# A minibinder against methylglyoxal synthase

The target was methylglyoxal synthase from Thomasclavelia.

Target sequence: MNIALIAHDQKKKELIDFVKDNEKLFSKHTLYGTGTTGKKIMENTNLHIARFLSGPYGGDQQIGNLIALGQMDMVFFFRDPLTAQPHEPDISALMRLCDVHSIPLASNKATALIFLNIL

Starting binder sequence: GLEEELRAFGAELERAFRFVEREDEDSPENREALYKLRQFRSTYNFLLRLLREGRPENVAKVAKVVRLLTRELKKFVREFRRAVRRRRRNQ

Computed backbone of the complex, before any changes:
Amino acid sequence: MNIALIAHDQKKKELIDFVKDNEKLFSKHTLYGTGTTGKKIMENTNLHIARFLSGPYGGDQQIGNLIALGQMDMVFFFRDPLTAQPHEPDISALMRLCDVHSIPLASNKATALIFLNIL
Amino acid sequence: GLEEELRAFGAELERAFRFVEREDEDSPENREALYKLRQFRSTYNFLLRLLREGRPENVAKVAKVVRLLTRELKKFVREFRRAVRRRRRNQ
Repeated sequence: MNIALIAHDQKKKELIDFVKDNEKLFSKHTLYGTGTTGKKIMENTNLHIARFLSGPYGGDQQIGNLIALGQMDMVFFFRDPLTAQPHEPDISALMRLCDVHSIPLASNKATALIFLNIL
Repeated sequence: GLEEELRAFGAELERAFRFVEREDEDSPENREALYKLRQFRSTYNFLLRLLREGRPENVAKVAKVVRLLTRELKKFVREFRRAVRRRRRNQ
């Protein structure tokens, strides 16, 4: 599957740790990430991640394009629902695309743990 | 079996959408609730696609995920209904 890995600043460590703890499962798939998140995951694992721009520079829009083209199968977007910052990616547009295209989206660790059962 | 579980989840999800949309309130809580329900819906439709691929190993995976998602959906609905009741008492 083609899997996108995105996180708001406050959730990046949690996402990186989650991927690292489950590296074998993720290694079976084609992985995409925003620039900083992708870089940090590769520094902490043996995974290859196709890196998009960082979130402030349009990385989430690049992922949205792949969803719209039918080239994304699953999205992990660990978001911070309490401290939305102007510079952070807008999850609402991505969530609408995932809904329309029937793409599973895990927005927190609890949902992400459920998705491990289908990786 | 799994077909019944999927049908029950779909029905629960539809009921949850109707309940949240009926509140007719542009609040952060209602917007978050709709986001959560859309996540459940996108995952549900993906699981249906996995089963249509016809691979036997997908049956067990989908069955496990449906059971876990059903628990999460029911918990979410209970928590949202509770929050709505508290809001109405404080008006």

All structures and binding outcomes here were computed, and none was measured.

## Helix 2 and its neighbors on helix 3

Step 1, S42A + K61Y + L69V, was a large predicted loss against the starting design. The binder's S42 had touched target S102 and hydrogen-bonded to the backbone of I103, while its K61 and L69 had rested on target I118 and I114. The variant could not be placed reliably, so no single mutation could be blamed.

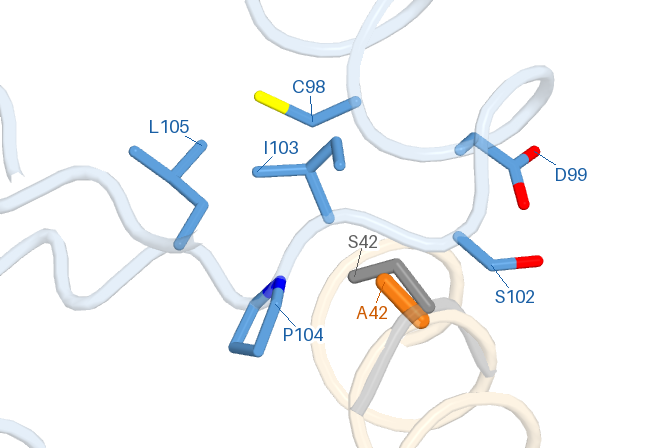
S42A in the variant laid onto the earlier design's pose, near target S102, I103 and P104, with the old side chain gray, the new one orange and target residues blue. In every panel, a dashed line is a polar contact in that particular model; the text goes by what most predictions agree on, which may be fewer bonds.

With Q39E in step 2, the modelled interface improved. On binder helix 2, the glutamine had lain against target M95 and L105 and hydrogen-bonded to S107. Glutamate gave up M95, kept the rest, and added hydrogen bonds to the target's S107 backbone and T111. A carboxylate accepts hydrogen bonds through both oxygens, which probably suited this cluster of donors. The variant became the incumbent.

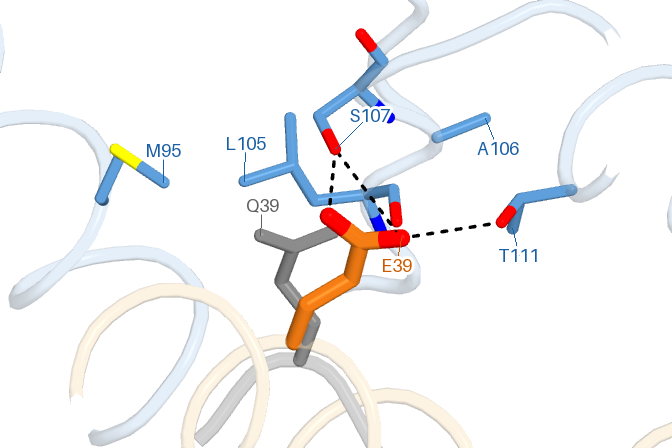
Q39E with target M95, L105, S107 and T111.

Step 3, L69M, ranked level with the incumbent and was not kept. Methionine met target I114 as leucine had, suggesting that another greasy side chain could serve at this helix 3 position. Binder T43 lost contact with target P104 at no evident cost.

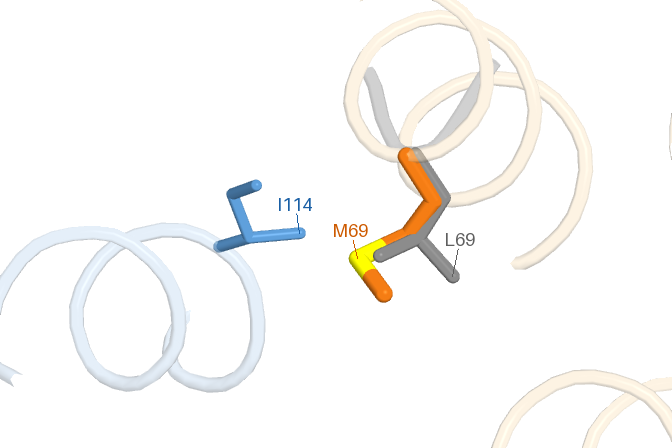
L69M beside target I114.

F46L, in step 4, made a much poorer predicted binder. The phenylalanine on helix 2 had spanned target P104 and I118, whereas leucine reached only P104. Binder E39 also lost its hydrogen bond to target T111, R49 its bond to the S102 backbone, and T43 its contact with P104. The ring seemed to bridge the target's loop and helix, helping to seat the neighboring binder residues.

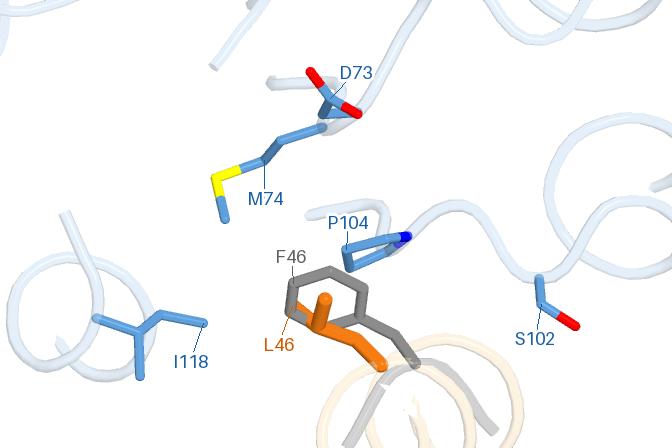
F46L with target P104 and I118.

## The binder's body and the contacts at I114 and I103

In step 5, V20A left the prediction essentially unchanged. Neither side chain at this helix 1 position made lasting contact with the target, and valine stayed.

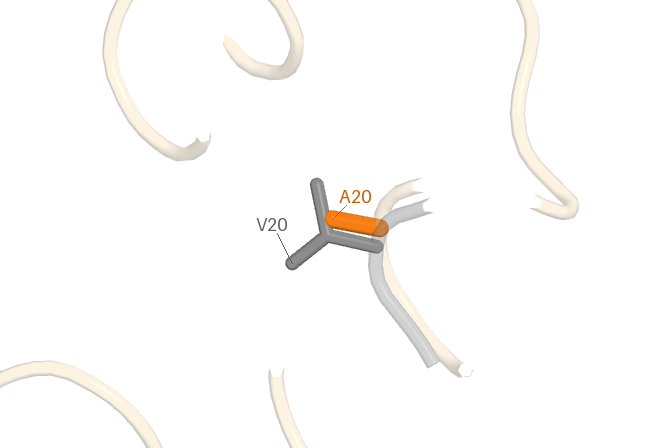
V20A, with no target residue close enough to draw.

L69I brought neither a predicted gain nor a loss in step 6. Isoleucine still lay on target I114, and binder T43 again came off target P104. As with methionine, hydrophobic character appeared to matter more than exact shape. Leucine was retained.

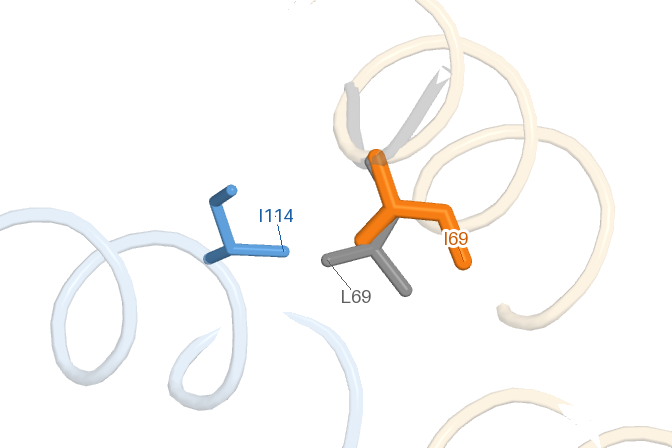
L69I beside target I114.

Step 7, S42G, ranked alongside the incumbent and was set aside. Glycine lacked the hydrogen bond to the target's I103 backbone and only grazed C98, D99 and S102 to P104. Binder R38 meanwhile formed a salt bridge with target D99. The serine's bond was apparently dispensable, or else the new ion pair offset its loss.

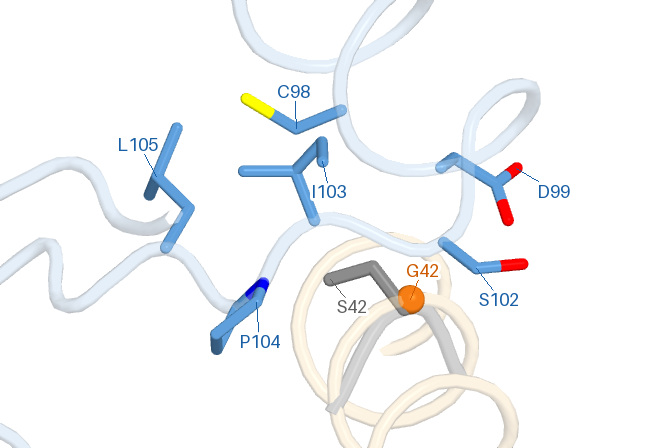
S42G facing target C98, D99, S102, I103 and P104.

## The target's loop from S102 to S107

The modelled interface deteriorated in step 8, with E39D + F46W + K64R. Aspartate held on to target L105 and a hydrogen bond to S107 but missed the S107 backbone and T111, plausibly because it is one carbon shorter. Tryptophan covered target P104 and I118 and also reached M74. Arginine touched target N117 without the lysine's hydrogen bond. New contacts from binder E32 to target P81 and binder V65 to target I118 did not rescue the variant, and the loss could not be divided among the mutations.

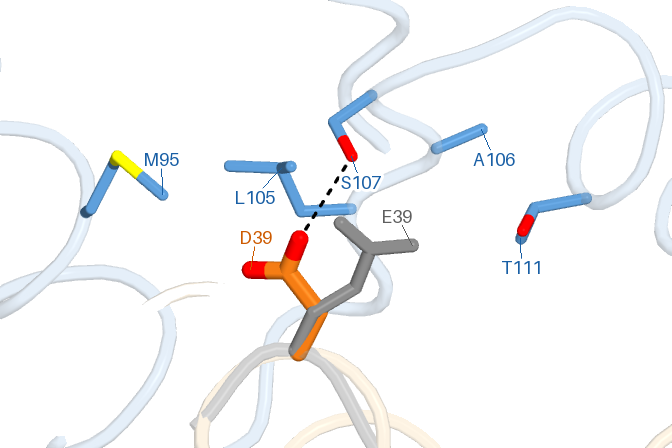
E39D with target L105, S107 and T111.

R49H made no appreciable difference to predicted binding in step 9. The arginine on helix 2 had hydrogen-bonded to the backbone of target S102, which histidine merely brushed. Binder R38 again paired with target D99, possibly compensating. The incumbent stood.

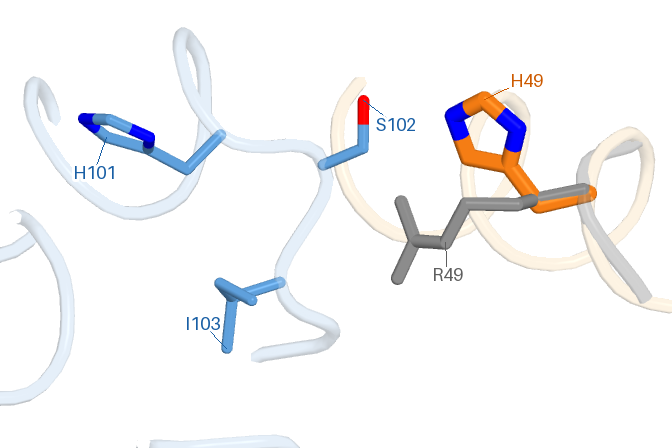
R49H near target H101, S102 and I103.

Step 10 combined F46M + R49F + V65W and ranked far lower. In the incumbent, these residues had met target P104 and I118, the S102 backbone, and I114, respectively. The variant had no dependable docked structure to inspect. Losing the ring at 46 was a reasonable suspect after step 4, though the other mutations could also have contributed.

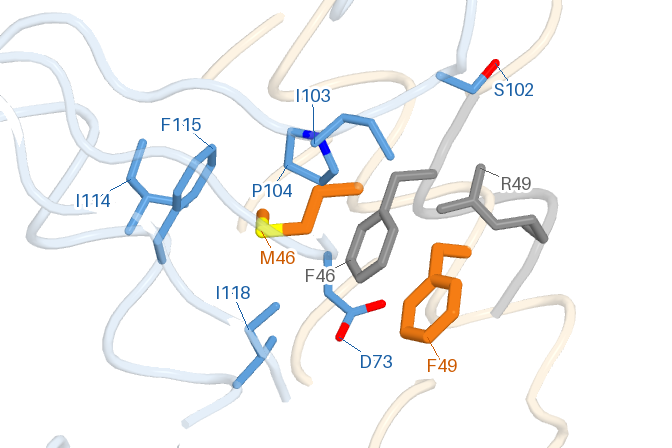
F46M + R49F with target S102, P104 and I118.

## The target's hydrophobic helix face

R49E + V65F + L69I, in step 11, was expected to be a much weaker binder. Glutamate hydrogen-bonded to target S102 itself in place of its backbone, and isoleucine stayed on I114. Phenylalanine extended the valine's contact with target I114 to F115 and I118. Yet binder T43 left target P104 and F115, and binder R38 left D99. The bulkier residue at 65 may have pushed helix 2 out of place. L69I had been harmless alone, so suspicion fell on the other mutations or on the combination.

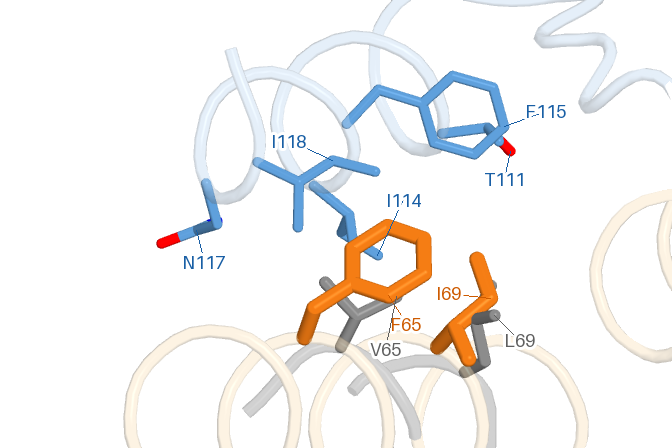
V65F + L69I with target I114, F115 and I118.

## Around target S92, M95 and T111

Y35D held the same rank as the incumbent in step 12 and was not adopted. The tyrosine on helix 2 had rested on target S92. Aspartate hydrogen-bonded to that serine and touched both it and M95, while binder R38 came up against target R96, a like charge. An aromatic ring did not seem necessary here.

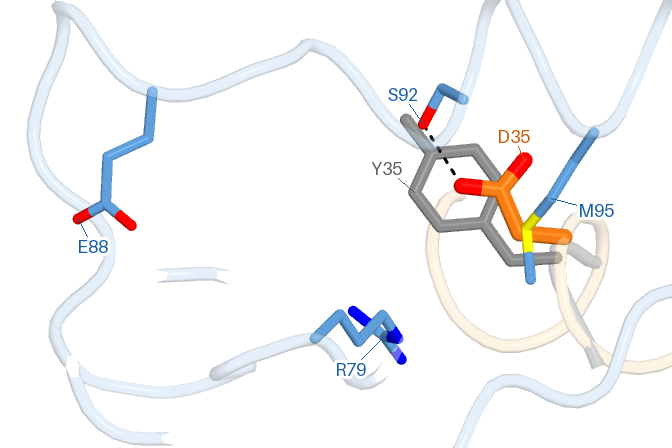
Y35D with target S92 and M95.

A large predicted loss followed Y35N + E39Y + E72N in step 13. Asparagine 35 traded target S92 for M95. Tyrosine 39 also lay on M95, abandoning the glutamate's contacts with target L105, S107 and T111. Position 72 on helix 3 only skimmed target I114, before and after. Binder K36 lost its hydrogen bond to target T111, and binder R38 again approached R96. The lost polar network at 39 was the likeliest cause, although it was not isolated.

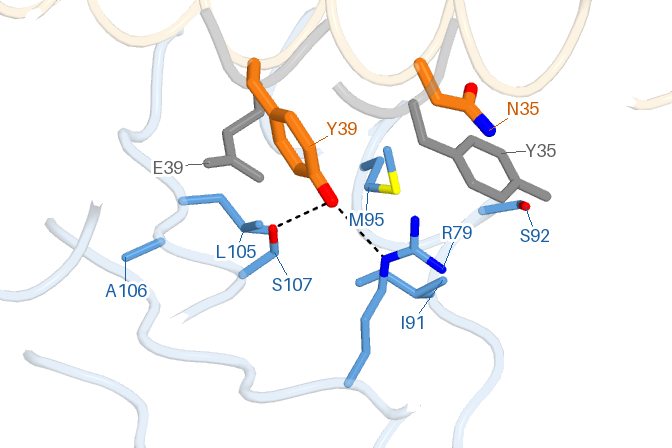
E39Y + Y35N with target S92, M95, L105 and S107.

Step 14, K36E + R38Y + F46Y, yielded a poorer predicted binder. Glutamate 36 exchanged the lysine's hydrogen bond to target T111 for a salt bridge with R79. Tyrosine 38 stayed against target D99 but had no positive charge to complement it. Tyrosine 46 kept target P104 and I118, while binder T43 lost P104 and binder K61 lost I118. These contacts did not single out a cause.

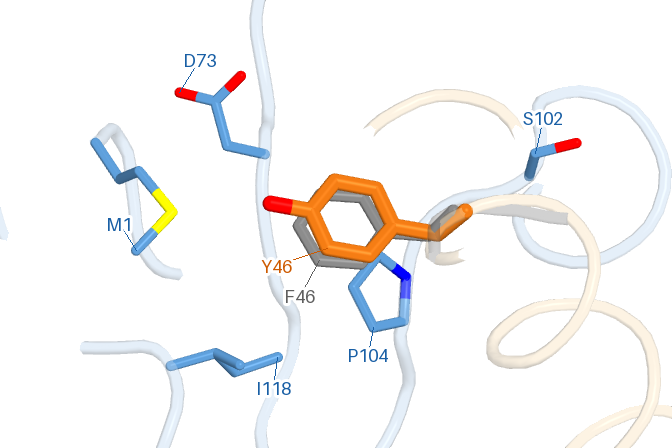
F46Y with target P104 and I118.

With E39A + F46Y + L68S in step 15, the modelled interface deteriorated sharply. Alanine touched target L105 but could make none of the glutamate's hydrogen bonds. Tyrosine reached only target P104 this time, and serine offered target I114 a small polar group in place of leucine. Binder K36 and K64 lost their bonds to target T111 and N117, although binder E32 gained P81 and V65 gained I118. Polar and hydrophobic contacts had been given up together, and either could have mattered.

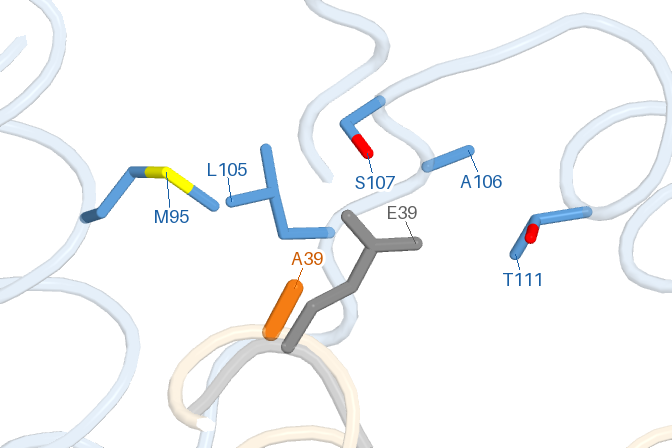
E39A with target L105, S107 and T111.

## The periphery and the target's loops

Step 16, V66I, did not shift the ranking. Although this helix 3 position was next to V65, neither valine nor isoleucine engaged the target consistently. The mutation was dropped.

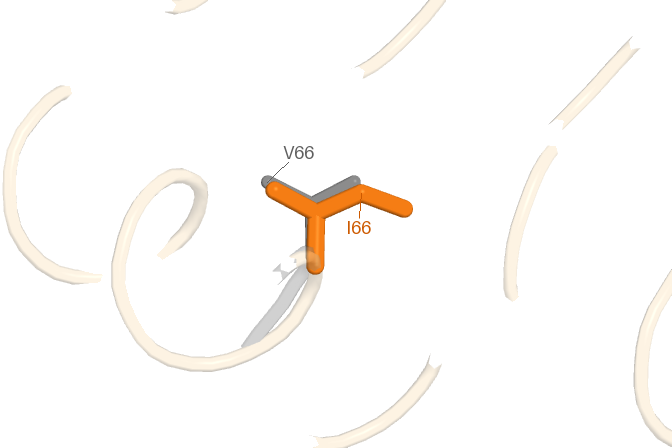
V66I, with no target residue near enough to be shown.

E3Q + P28R + N45G gave a predicted gain in step 17. Position 3 on helix 1 remained out of steady contact, and glycine 45 only grazed target S102, as asparagine had. Proline 28, early in helix 2, had made no lasting contact, but arginine hydrogen-bonded to the backbone of target P81 and lay against L82. Its long side chain thus extended the interface onto another loop. That was the most plausible source of the gain, though P28R was never tried alone. All three mutations entered the new incumbent.

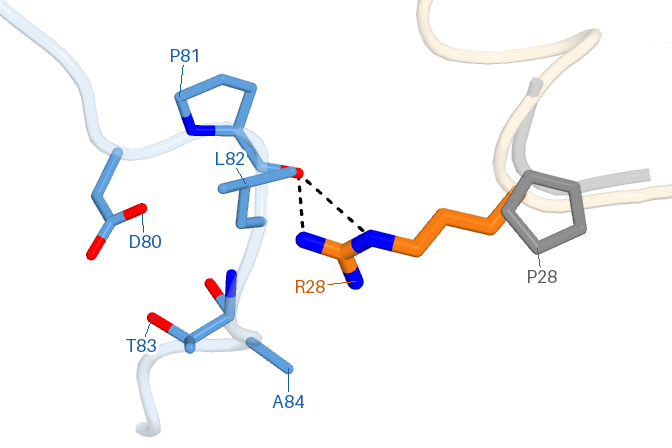
P28R with target P81 and L82.

Step 18 repeated S42G on this background, and predicted binding stayed about the same. Glycine again gave up the bond to the target's I103 backbone for faint contacts nearby. Binder R41 gained packing against target D99, binder K61 left I118, and binder E32 drew near the like-charged target E88. Serine was kept.

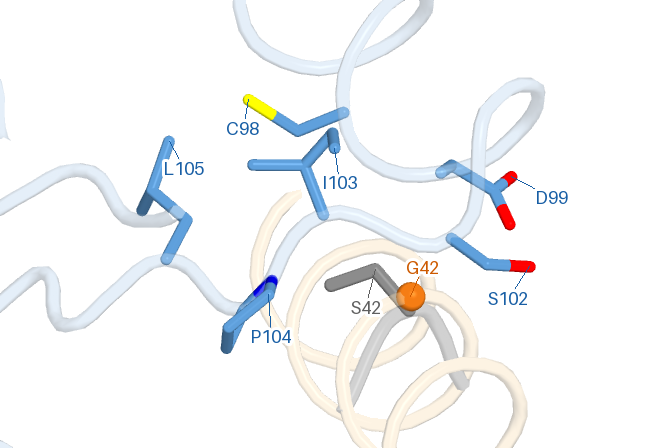
S42G beside target D99, S102, I103 and P104.

## What the target wants from a binder

The best design carried E3Q + P28R + Q39E + N45G. It ranked higher than the start, and its interface was modelled with confidence.

Final binder sequence: GLQEELRAFGAELERAFRFVEREDEDSRENREALYKLREFRSTYGFLLRLLREGRPENVAKVAKVVRLLTRELKKFVREFRRAVRRRRRNQ

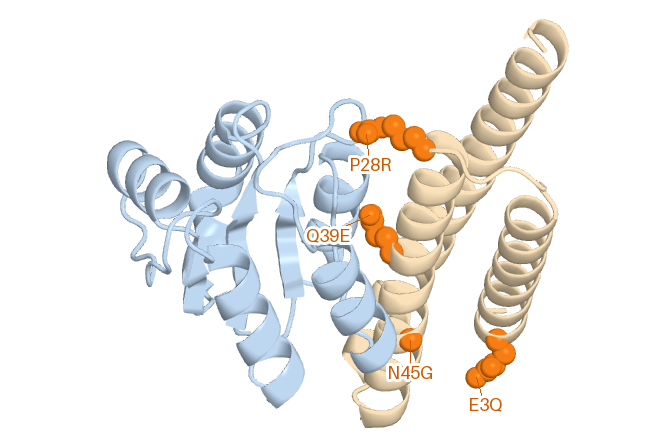
The final complex, with the target pale blue, the binder pale orange and the side chains that differ from the start as orange spheres.

The clearest preferences in the predictions were for glutamate at binder position 39, long enough to hydrogen-bond to target S107 and T111, and phenylalanine at 46, spanning target P104 and I118. Both were supported by single mutations. Less certainly, the predictions favored arginine at 28, reaching target P81 and L82.

The favored design also covered the target's I114 and F115 with binder T43, V65, L68 and L69. Around these, binder E32 and R41 formed salt bridges with target R79 and D99, R38 lay against D99, and K36 and K64 hydrogen-bonded to T111 and N117. There was latitude for aspartate at 35, glycine at 42, histidine at 49, and methionine or isoleucine at 69.

The predictions argued most directly against shrinking F46 to leucine. Every other replacement of F46 or E39 ranked lower too, as did aromatic residues at 65, but only in combination with further mutations. Touching more target residues was no guarantee of a predicted gain when the established contacts along helix 2 were lost.